Engineer: The target is a bacterial nucleotidyltransferase, with this sequence: MRDTKERLQDMLEAIAAIERYSNRDRSTFEQDELLQVWFLYHLQIIGEAARALPKEVRALAPDIPWPKIIGMRNVLVHGYFAVDKDIVWEAVTRDIPTLKFALEGLLKKLEQLGYGG

The starting binder is a nanobody, numbered sequentially along its chain: EVQLVESGGGVVQPGGSLRLSCAASGFTFSDAFLNWYRQAAGIERELIASIMDGGGPAYVDSVKGRFTISRDNSENTMYLQMNSLRAEDTGLYYCAALSDRRYRGEEYWGQGTLVTVSS

Predicted complex (target, then binder):
């Protein structure tokens, strides 16, 4: 359970890194290669950290689309030359805010179940 | 312990060149997301160049075509070749690395190297 808390914190830290620049519009994102690579990297970190979570922990937050989150690494890593900007943009603008709230709730739930004790 | 050490800063005239180096240790360099930041006096640090493992470099528009980021995984060293330098390039240059060791998104920083472009 201690490693589980670290994985959730890793995901929240990557989300914070995404949020550093997520207030840009779509046109800016399409033309800013630094922003594209920044989001791509941190989305991969989120997917890897989610994959490392035990299935039992993921079951505590069934509203999180775990297969979609975990699958981001496989799509993004293999697509260096053909990164789908629509997928990245939708993940950053739609999925990340919802995931942030859900992960904060999951971390609190684990603390209430004695994970931090 | 993670360490990032910049070198190669100095004083140069407009139109001149400098090559910055960033020697790294204490993490898996070959997997790292490597960045150069620049900070002018009174301004927030600005990300100016990035390079992922296996990916091509990315740049902010103001340096594109003049600066080249590269990495040498065998020497655990990142470089920034800076050509056609301008007065507005003056500032502290930091190397930074994001390592996913144990899926951490922690960003590690060097101490900075000063670049002064003046006539």
């Amino acid at each position: 359970m201690r490693d589980t808390k670290e994985r959730l914190q890793d995901m929240l830290e990557a989300i914070a890194a995404i949020e550093r620049y997520s207030n840009r519009d779509r046109s800016t994102f399409e033309q800013d290669e630094l922003l594209q690579v920044w989001f791509l990297y941190h989305l991969q970190i989120i997917g890897e950290a989610a994959r490392a979570l035990p299935k039992e922990v993921r079951a505590l937050a069934p509203d999180i689309p775990w297969p979609k989150i975990i699958g981001m690494r496989n799509v993004l890593v293999h697509g260096y030359f053909a990164v789908d900007k629509d997928i990245v943009w939708e993940a950053v603008t739609r999925d990340i805010p919802t995931l942030k709230f859900a992960l904060e709730g999951l971390l609190k739930k684990l603390e209430q179940l004695g994970y931090g004790g | 312990e993670v360490q990032l050490v910049e070198s190669g800063g100095g004083v140069v005239q407009p139109g001149g060149s400098l090559r910055l180096s960033c020697a790294a240790s204490g993490f898996t360099f070959s997997d790292a997301f490597l960045n150069w930041y620049r900070q002018a006096a009174g301004i927030e640090r600005e990300l100016i160049a990035s390079i992922m493992d296996g990916g091509g470099p990315a740049y902010v528009d103001s340096v594109k075509g003049r600066f080249t980021i590269s990495r040498d995984n065998s020497e655990n060293t990142m470089y920034l070749q800076m050509n056609s330098l301008r007065a507005e390039d003056t500032g502290l240059y930091y190397c930074a690395a994001l390592s996913d060791r144990r899926y951490r998104g922690e960003e590690y920083w060097g101490q900075g190297t000063l670049v002064t472009v003046s006539s």

Where does it sit?

Analyst: On a helical surface. Binder Phe33, Leu47, Met52 and Leu98 cover a hydrophobic patch formed by target Leu34, Val37, Trp38 and Tyr41. All structures and binding outcomes here are computed rather than measured.

Engineer: Call the best design so far the parent. Does p.Gly54His with p.Ala58Gly strengthen binding?

Analyst: No, predicted binding gets far weaker. In binder CDR2, Gly54 has no stable contact, while Ala58 rests against target Glu33 and Leu34. Losing that methyl group may matter, but neither mutation is isolated.

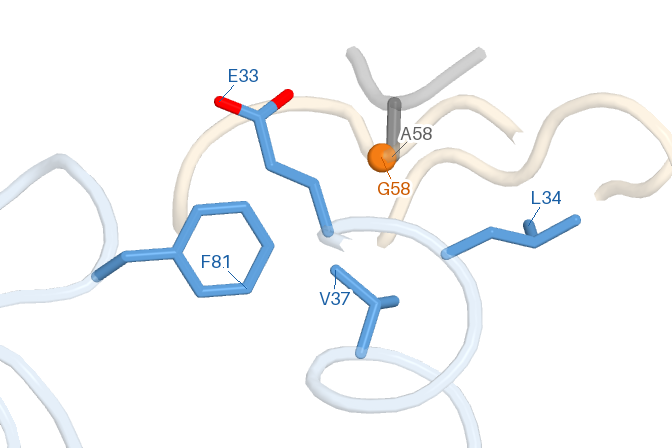
Binder p.Ala58Gly, old side chain gray and new orange, beside target Glu33 and Leu34 in blue. Only one of the repeated predictions is pictured each time, with dashes for its possible hydrogen bonds; a bond that most other predictions lack is treated as absent in the text.

Engineer: Is p.Pro57Met with p.Tyr59Lys better, worse or the same?

Analyst: Worse, by prediction. Binder Pro57 grazes target Glu33, and the binder's Tyr59 backbone hydrogen-bonds to it. The mutations may disturb that backbone, though the design has no reliable pose.

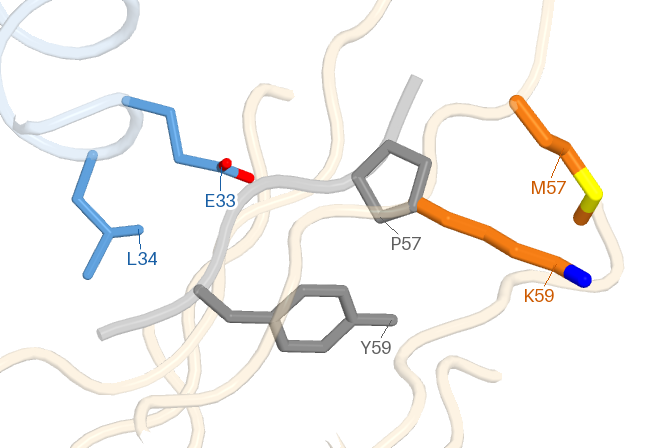
Binder p.Pro57Met and p.Tyr59Lys on the parent's pose, near target Glu33 and Leu34.

Engineer: Is p.Asn35Phe with p.Ser99Gly an improvement?

Analyst: No, a large predicted step backward. Binder Asn35 in CDR1 and Ser99 in CDR3 only brush target Trp38 and Tyr41, respectively, so their contacts don't explain it.

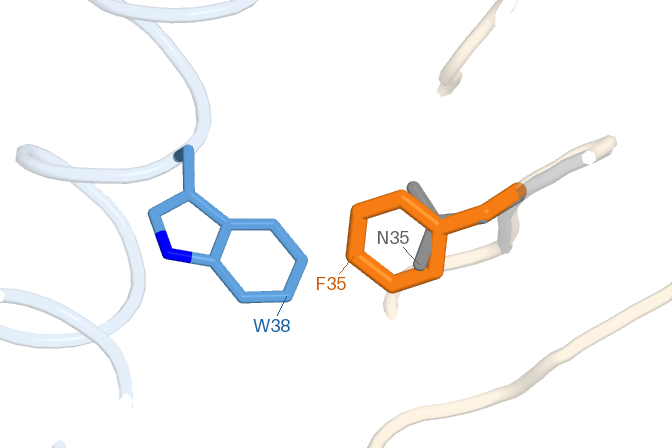
Binder p.Asn35Phe on the parent's pose, beside target Trp38.

Engineer: Does p.Ala58Val make a better or worse binder?

Analyst: A far worse one, as modelled. Binder Ala58 fits against target Glu33 and Leu34, where a branched side chain probably lacks room.

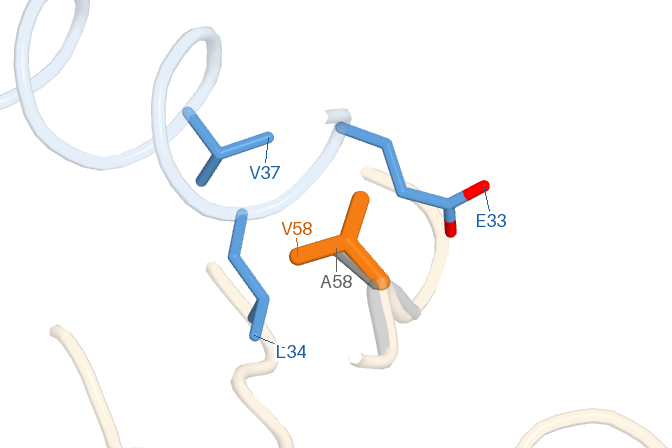
Binder p.Ala58Val on the parent's pose, with target Glu33, Leu34 and Val37.

Engineer: Is p.Asp53Leu with p.Tyr59Asn worth pursuing?

Analyst: No, it is predicted to bind far worse. Binder Asp53 has no lasting target partner. Asparagine could still make binder Tyr59's backbone bond to target Glu33, so altered CDR2 shape is one possible cause.

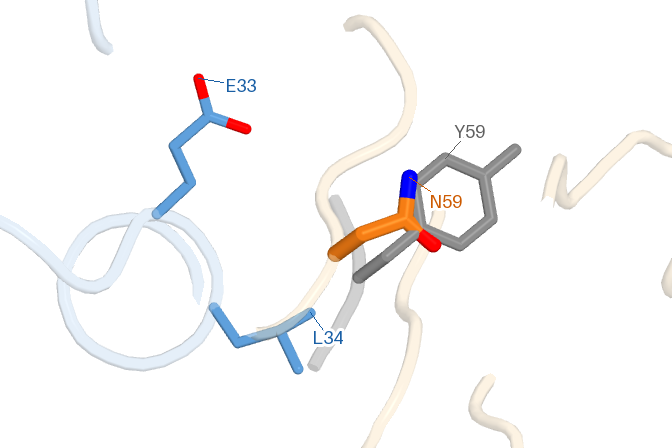
Binder p.Tyr59Asn near target Glu33 and Leu34.

Engineer: Is p.Ser50Asn with p.Tyr103Pro tolerated without loss of affinity?

Analyst: No, predicted affinity drops. Binder Ser50 lightly touches target Leu34, as binder Tyr103 does target Asp10. Proline might restrict CDR3, but these faint contacts settle nothing.

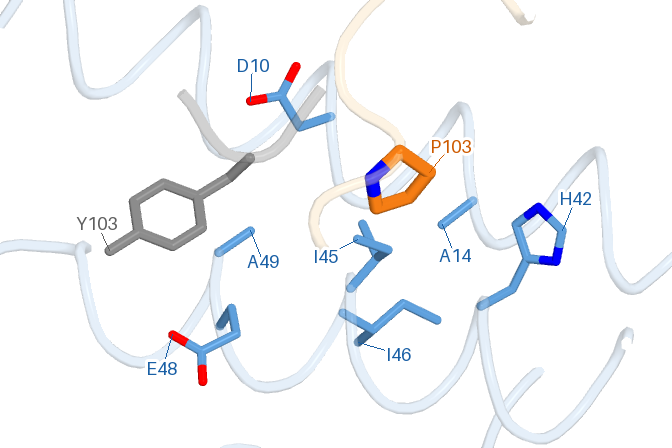
Binder p.Tyr103Pro on the parent's pose, near target Asp10 and Ile45.

Engineer: Does p.Asp100Arg with p.Tyr103Asn strengthen binding?

Analyst: Yes, predicted binding is far stronger, and this becomes the parent. Binder Asp100 only skims target Tyr41 and Ile45. The arginine lies against both, hydrogen-bonds to target Gln44 and forms a salt bridge with target Glu48. A long, positive side chain plausibly suits this acidic neighborhood. Binder Asn103 still just grazes target Asp10, though the gain belongs to the pair.

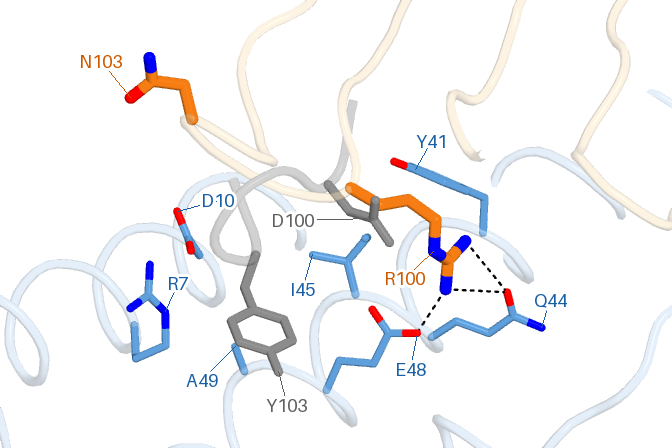
Binder p.Asp100Arg and p.Tyr103Asn with target Asp10, Tyr41, Gln44, Ile45 and Glu48.

Engineer: How do p.Ser50Lys, p.Leu98Pro, p.Arg100Phe and p.Gly105Glu together compare with the parent?

Analyst: Far worse in the prediction, with no dependable pose. Phenylalanine cannot keep the salt bridge to target Glu48, and proline may spoil binder Leu98's fit against target Trp38 and Tyr41.

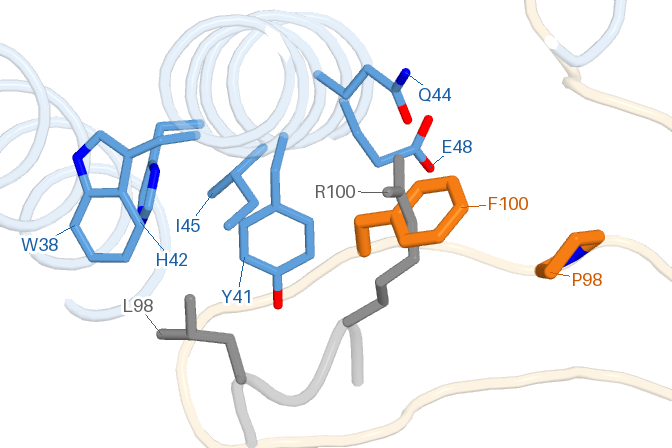
Binder p.Arg100Phe and p.Leu98Pro with target Trp38, Tyr41 and Glu48.

Engineer: Is combining p.Asn35Trp, p.Ser50Asn, p.Ala58His and p.Tyr59His an improvement?

Analyst: No, a big computed step backward. Binder Ala58 now nestles against target Glu33, Leu34 and Val37. Histidine may crowd that spot, although the other mutations could also contribute.

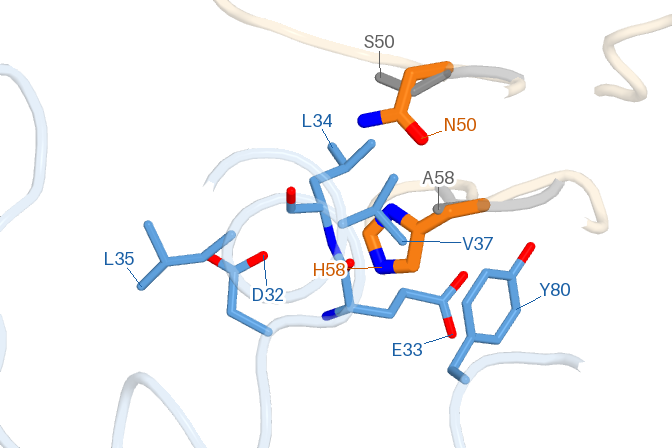
Binder p.Ala58His and p.Ser50Asn on the parent's pose, with target Glu33, Leu34 and Val37.

Engineer: Do p.Pro57Val, p.Arg104Lys, p.Glu106Asn and p.Glu107Phe make a better or worse binder?

Analyst: A far worse one, by prediction. Binder Arg104 pairs with target Asp10 and Glu48 and leans on target Ile45, while the other three touch only lightly. Lysine keeps the charge but may not span both acids as arginine's broad tip does.

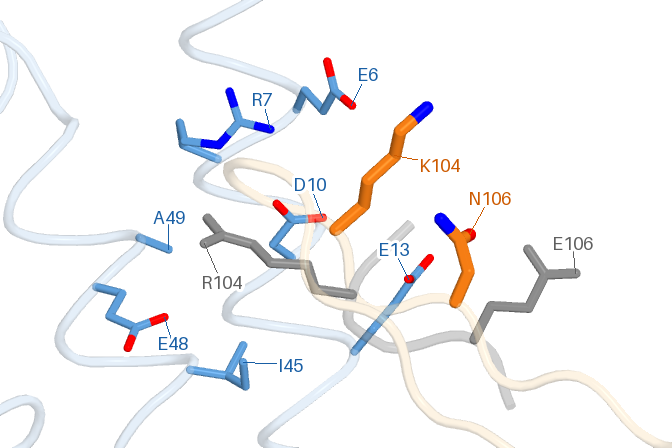
Binder p.Arg104Lys and p.Glu106Asn on the parent's pose, with target Asp10, Glu13 and Glu48.

Engineer: Is p.Gly105Leu worth pursuing?

Analyst: No, modelled binding is far worse. Binder Gly105 just reaches target Glu13. A greasy side chain may suit that polar setting poorly, but no trustworthy pose confirms this.

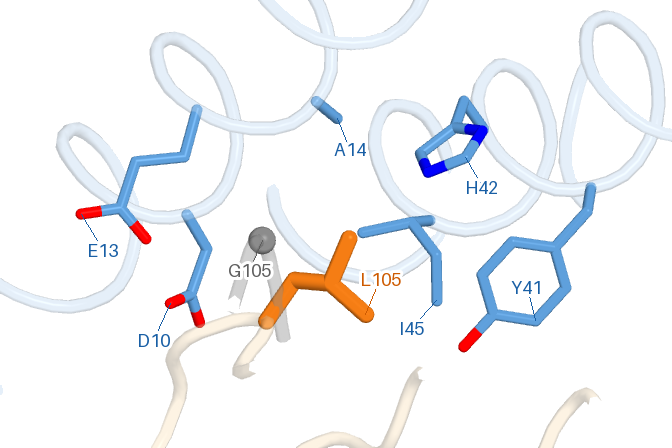
Binder p.Gly105Leu on the parent's pose, with target Asp10, Glu13 and Tyr41.

Engineer: Is p.Leu98Phe tolerated?

Analyst: Yes, predicted affinity even improves, so it is carried forward. Binder Phe98 keeps leucine's contacts with target Trp38 and Tyr41 and adds target His42, probably filling this aromatic cluster better. In the binder framework, Tyr37 gains a hydrogen bond to target Arg20.

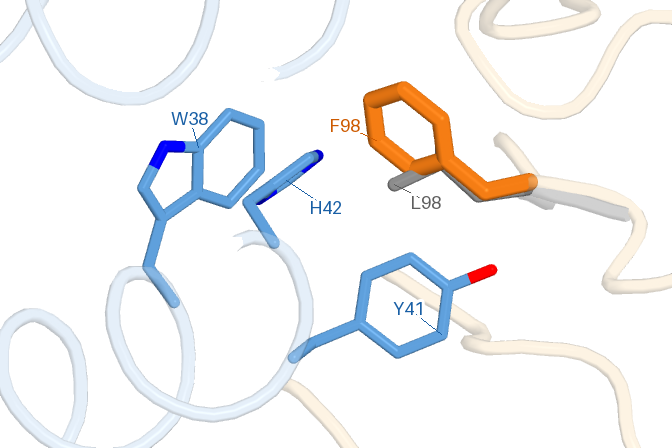
Binder p.Leu98Phe with target Trp38, Tyr41 and His42.

Engineer: Does p.Met52Gln with p.Arg100Glu strengthen binding?

Analyst: No, computed binding gets far weaker. Binder Met52 presses on target Val37, Leu40 and Tyr41, whereas polar glutamine hardly engages that patch. Binder Glu100 loses arginine's hold on target Gln44, Ile45 and Glu48, perhaps through charge repulsion.

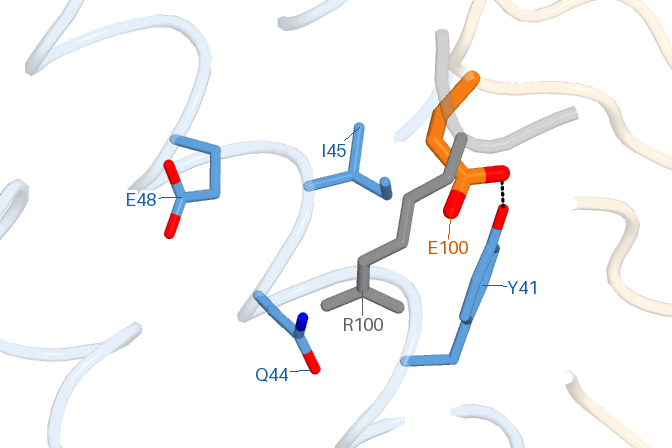
Binder p.Arg100Glu with target Gln44, Ile45 and Glu48.

Engineer: Is a design with p.Asn35Tyr, p.Met52Thr, p.Asn103Gly and p.Gly105Leu better, worse or the same?

Analyst: Far worse, as predicted. The pose shifts, no mutated residue holds a steady contact, and binder Arg100 loses its bonds to target Gln44 and Glu48. The leucine is a suspect, since it also hurts alone.

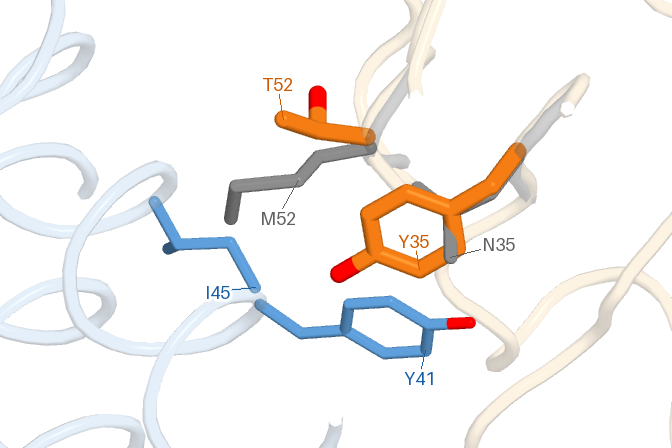
Binder p.Met52Thr and p.Asn35Tyr, with the parent laid onto the new pose, and target Tyr41 and Ile45.

Engineer: Are p.Met52Pro, p.Ser99Gly, p.Gly105His and p.Glu106Arg together an improvement?

Analyst: Yes, a predicted improvement, and all four join the parent. Binder His105 lies against target Tyr41 and Ile45, hydrogen-bonds to that tyrosine, and bonds through its backbone to target Asp10. Unlike leucine, its ring offers both packing and polarity. Binder Arg106 replaces an acid near target Glu13 and forms a salt bridge with it.

These gains presumably outweigh the losses: binder Pro52 retains only target Val37, and binder Gly99 has no steady contact. Elsewhere, binder Arg100 trades target Gln44 and Glu48 for target Asp10. No single mutation can take the credit.

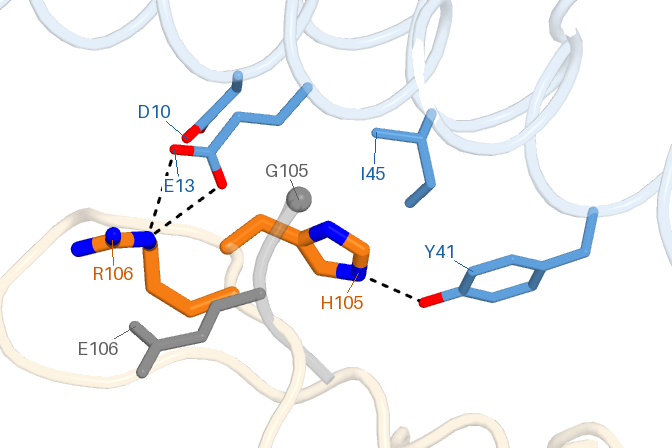
Binder p.Gly105His and p.Glu106Arg with target Asp10, Glu13, Tyr41 and Ile45.

Engineer: Does p.Asn103His make a better or worse binder?

Analyst: Neither; predicted binding stays comparable, and the parent stands. Binder Asn103 hydrogen-bonds to target Asp3, Glu6 and Arg7. Histidine keeps only the backbone bond to that arginine but rests on the glutamate, which may compensate.

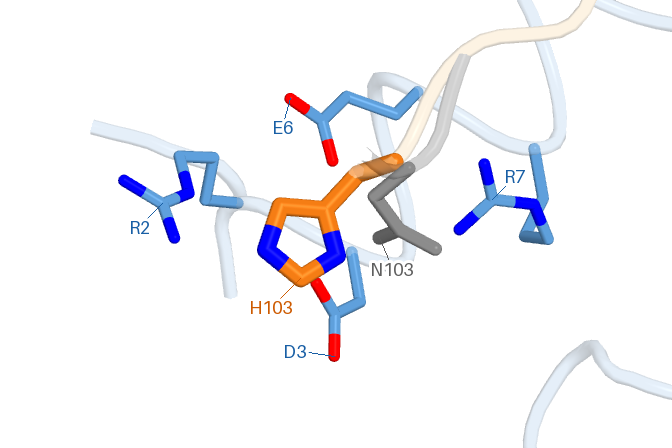
Binder p.Asn103His with target Asp3, Glu6 and Arg7.

Engineer: Is combining p.Phe98Tyr, p.Arg100Asn, p.Asn103Ser and p.Arg104Ala worth pursuing?

Analyst: No, it is expected to bind worse. Binder Tyr98 keeps the aromatic contacts, but binder Ser103 drops asparagine's hydrogen bonds. Removing both arginines costs salt bridges to target Asp10 and Glu13, and binder Arg106 loses its bridge too. The thinner polar network probably explains the decline.

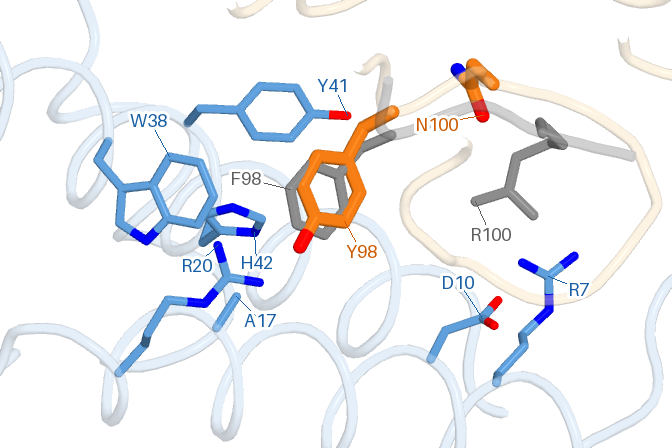
Binder p.Phe98Tyr and p.Arg100Asn with target Asp10, Trp38, Tyr41 and His42.

Engineer: Which design is best overall?

Analyst: The one carrying p.Met52Pro, p.Leu98Phe, p.Ser99Gly, p.Asp100Arg, p.Tyr103Asn, p.Gly105His and p.Glu106Arg. It is predicted to bind far better than the start, with a confidently modelled interface. Its sequence is: EVQLVESGGGVVQPGGSLRLSCAASGFTFSDAFLNWYRQAAGIERELIASIPDGGGPAYVDSVKGRFTISRDNSENTMYLQMNSLRAEDTGLYYCAAFGRRRNRHREYWGQGTLVTVSS

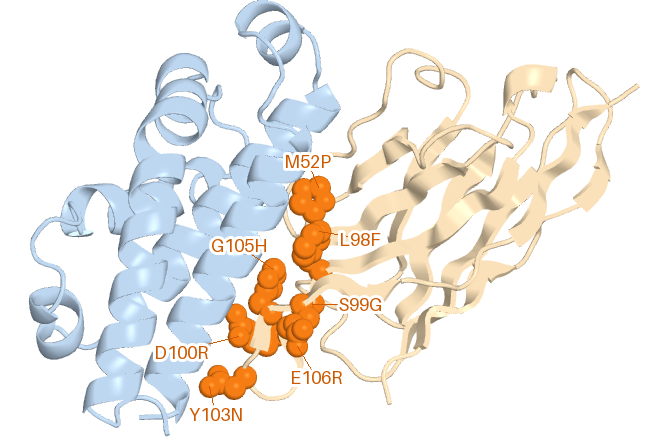
The final complex, target pale blue and binder pale orange, with side chains that differ from the start as orange spheres.

Engineer: What does this target want from a binder?

Analyst: The predictions favor hydrophobic cover over target Leu34, Val37, Trp38 and Tyr41, supplied by binder Phe33, Leu47 and Phe98. Beside it, they favor a small alanine at binder 58 and keeping binder Tyr59. At the edges, binder Lys64 pairs with target Glu33, while binder Tyr37 and Glu107 hold target Arg20.

In CDR3, they favor arginines at 100, 104 and 106 facing target Asp10 and Glu13, a polar ring at 105, and asparagine or histidine at 103. They argue against valine at binder 58 and leucine at binder 105 and, less directly, against an acid at binder 100 or stripping the loop's positive charge.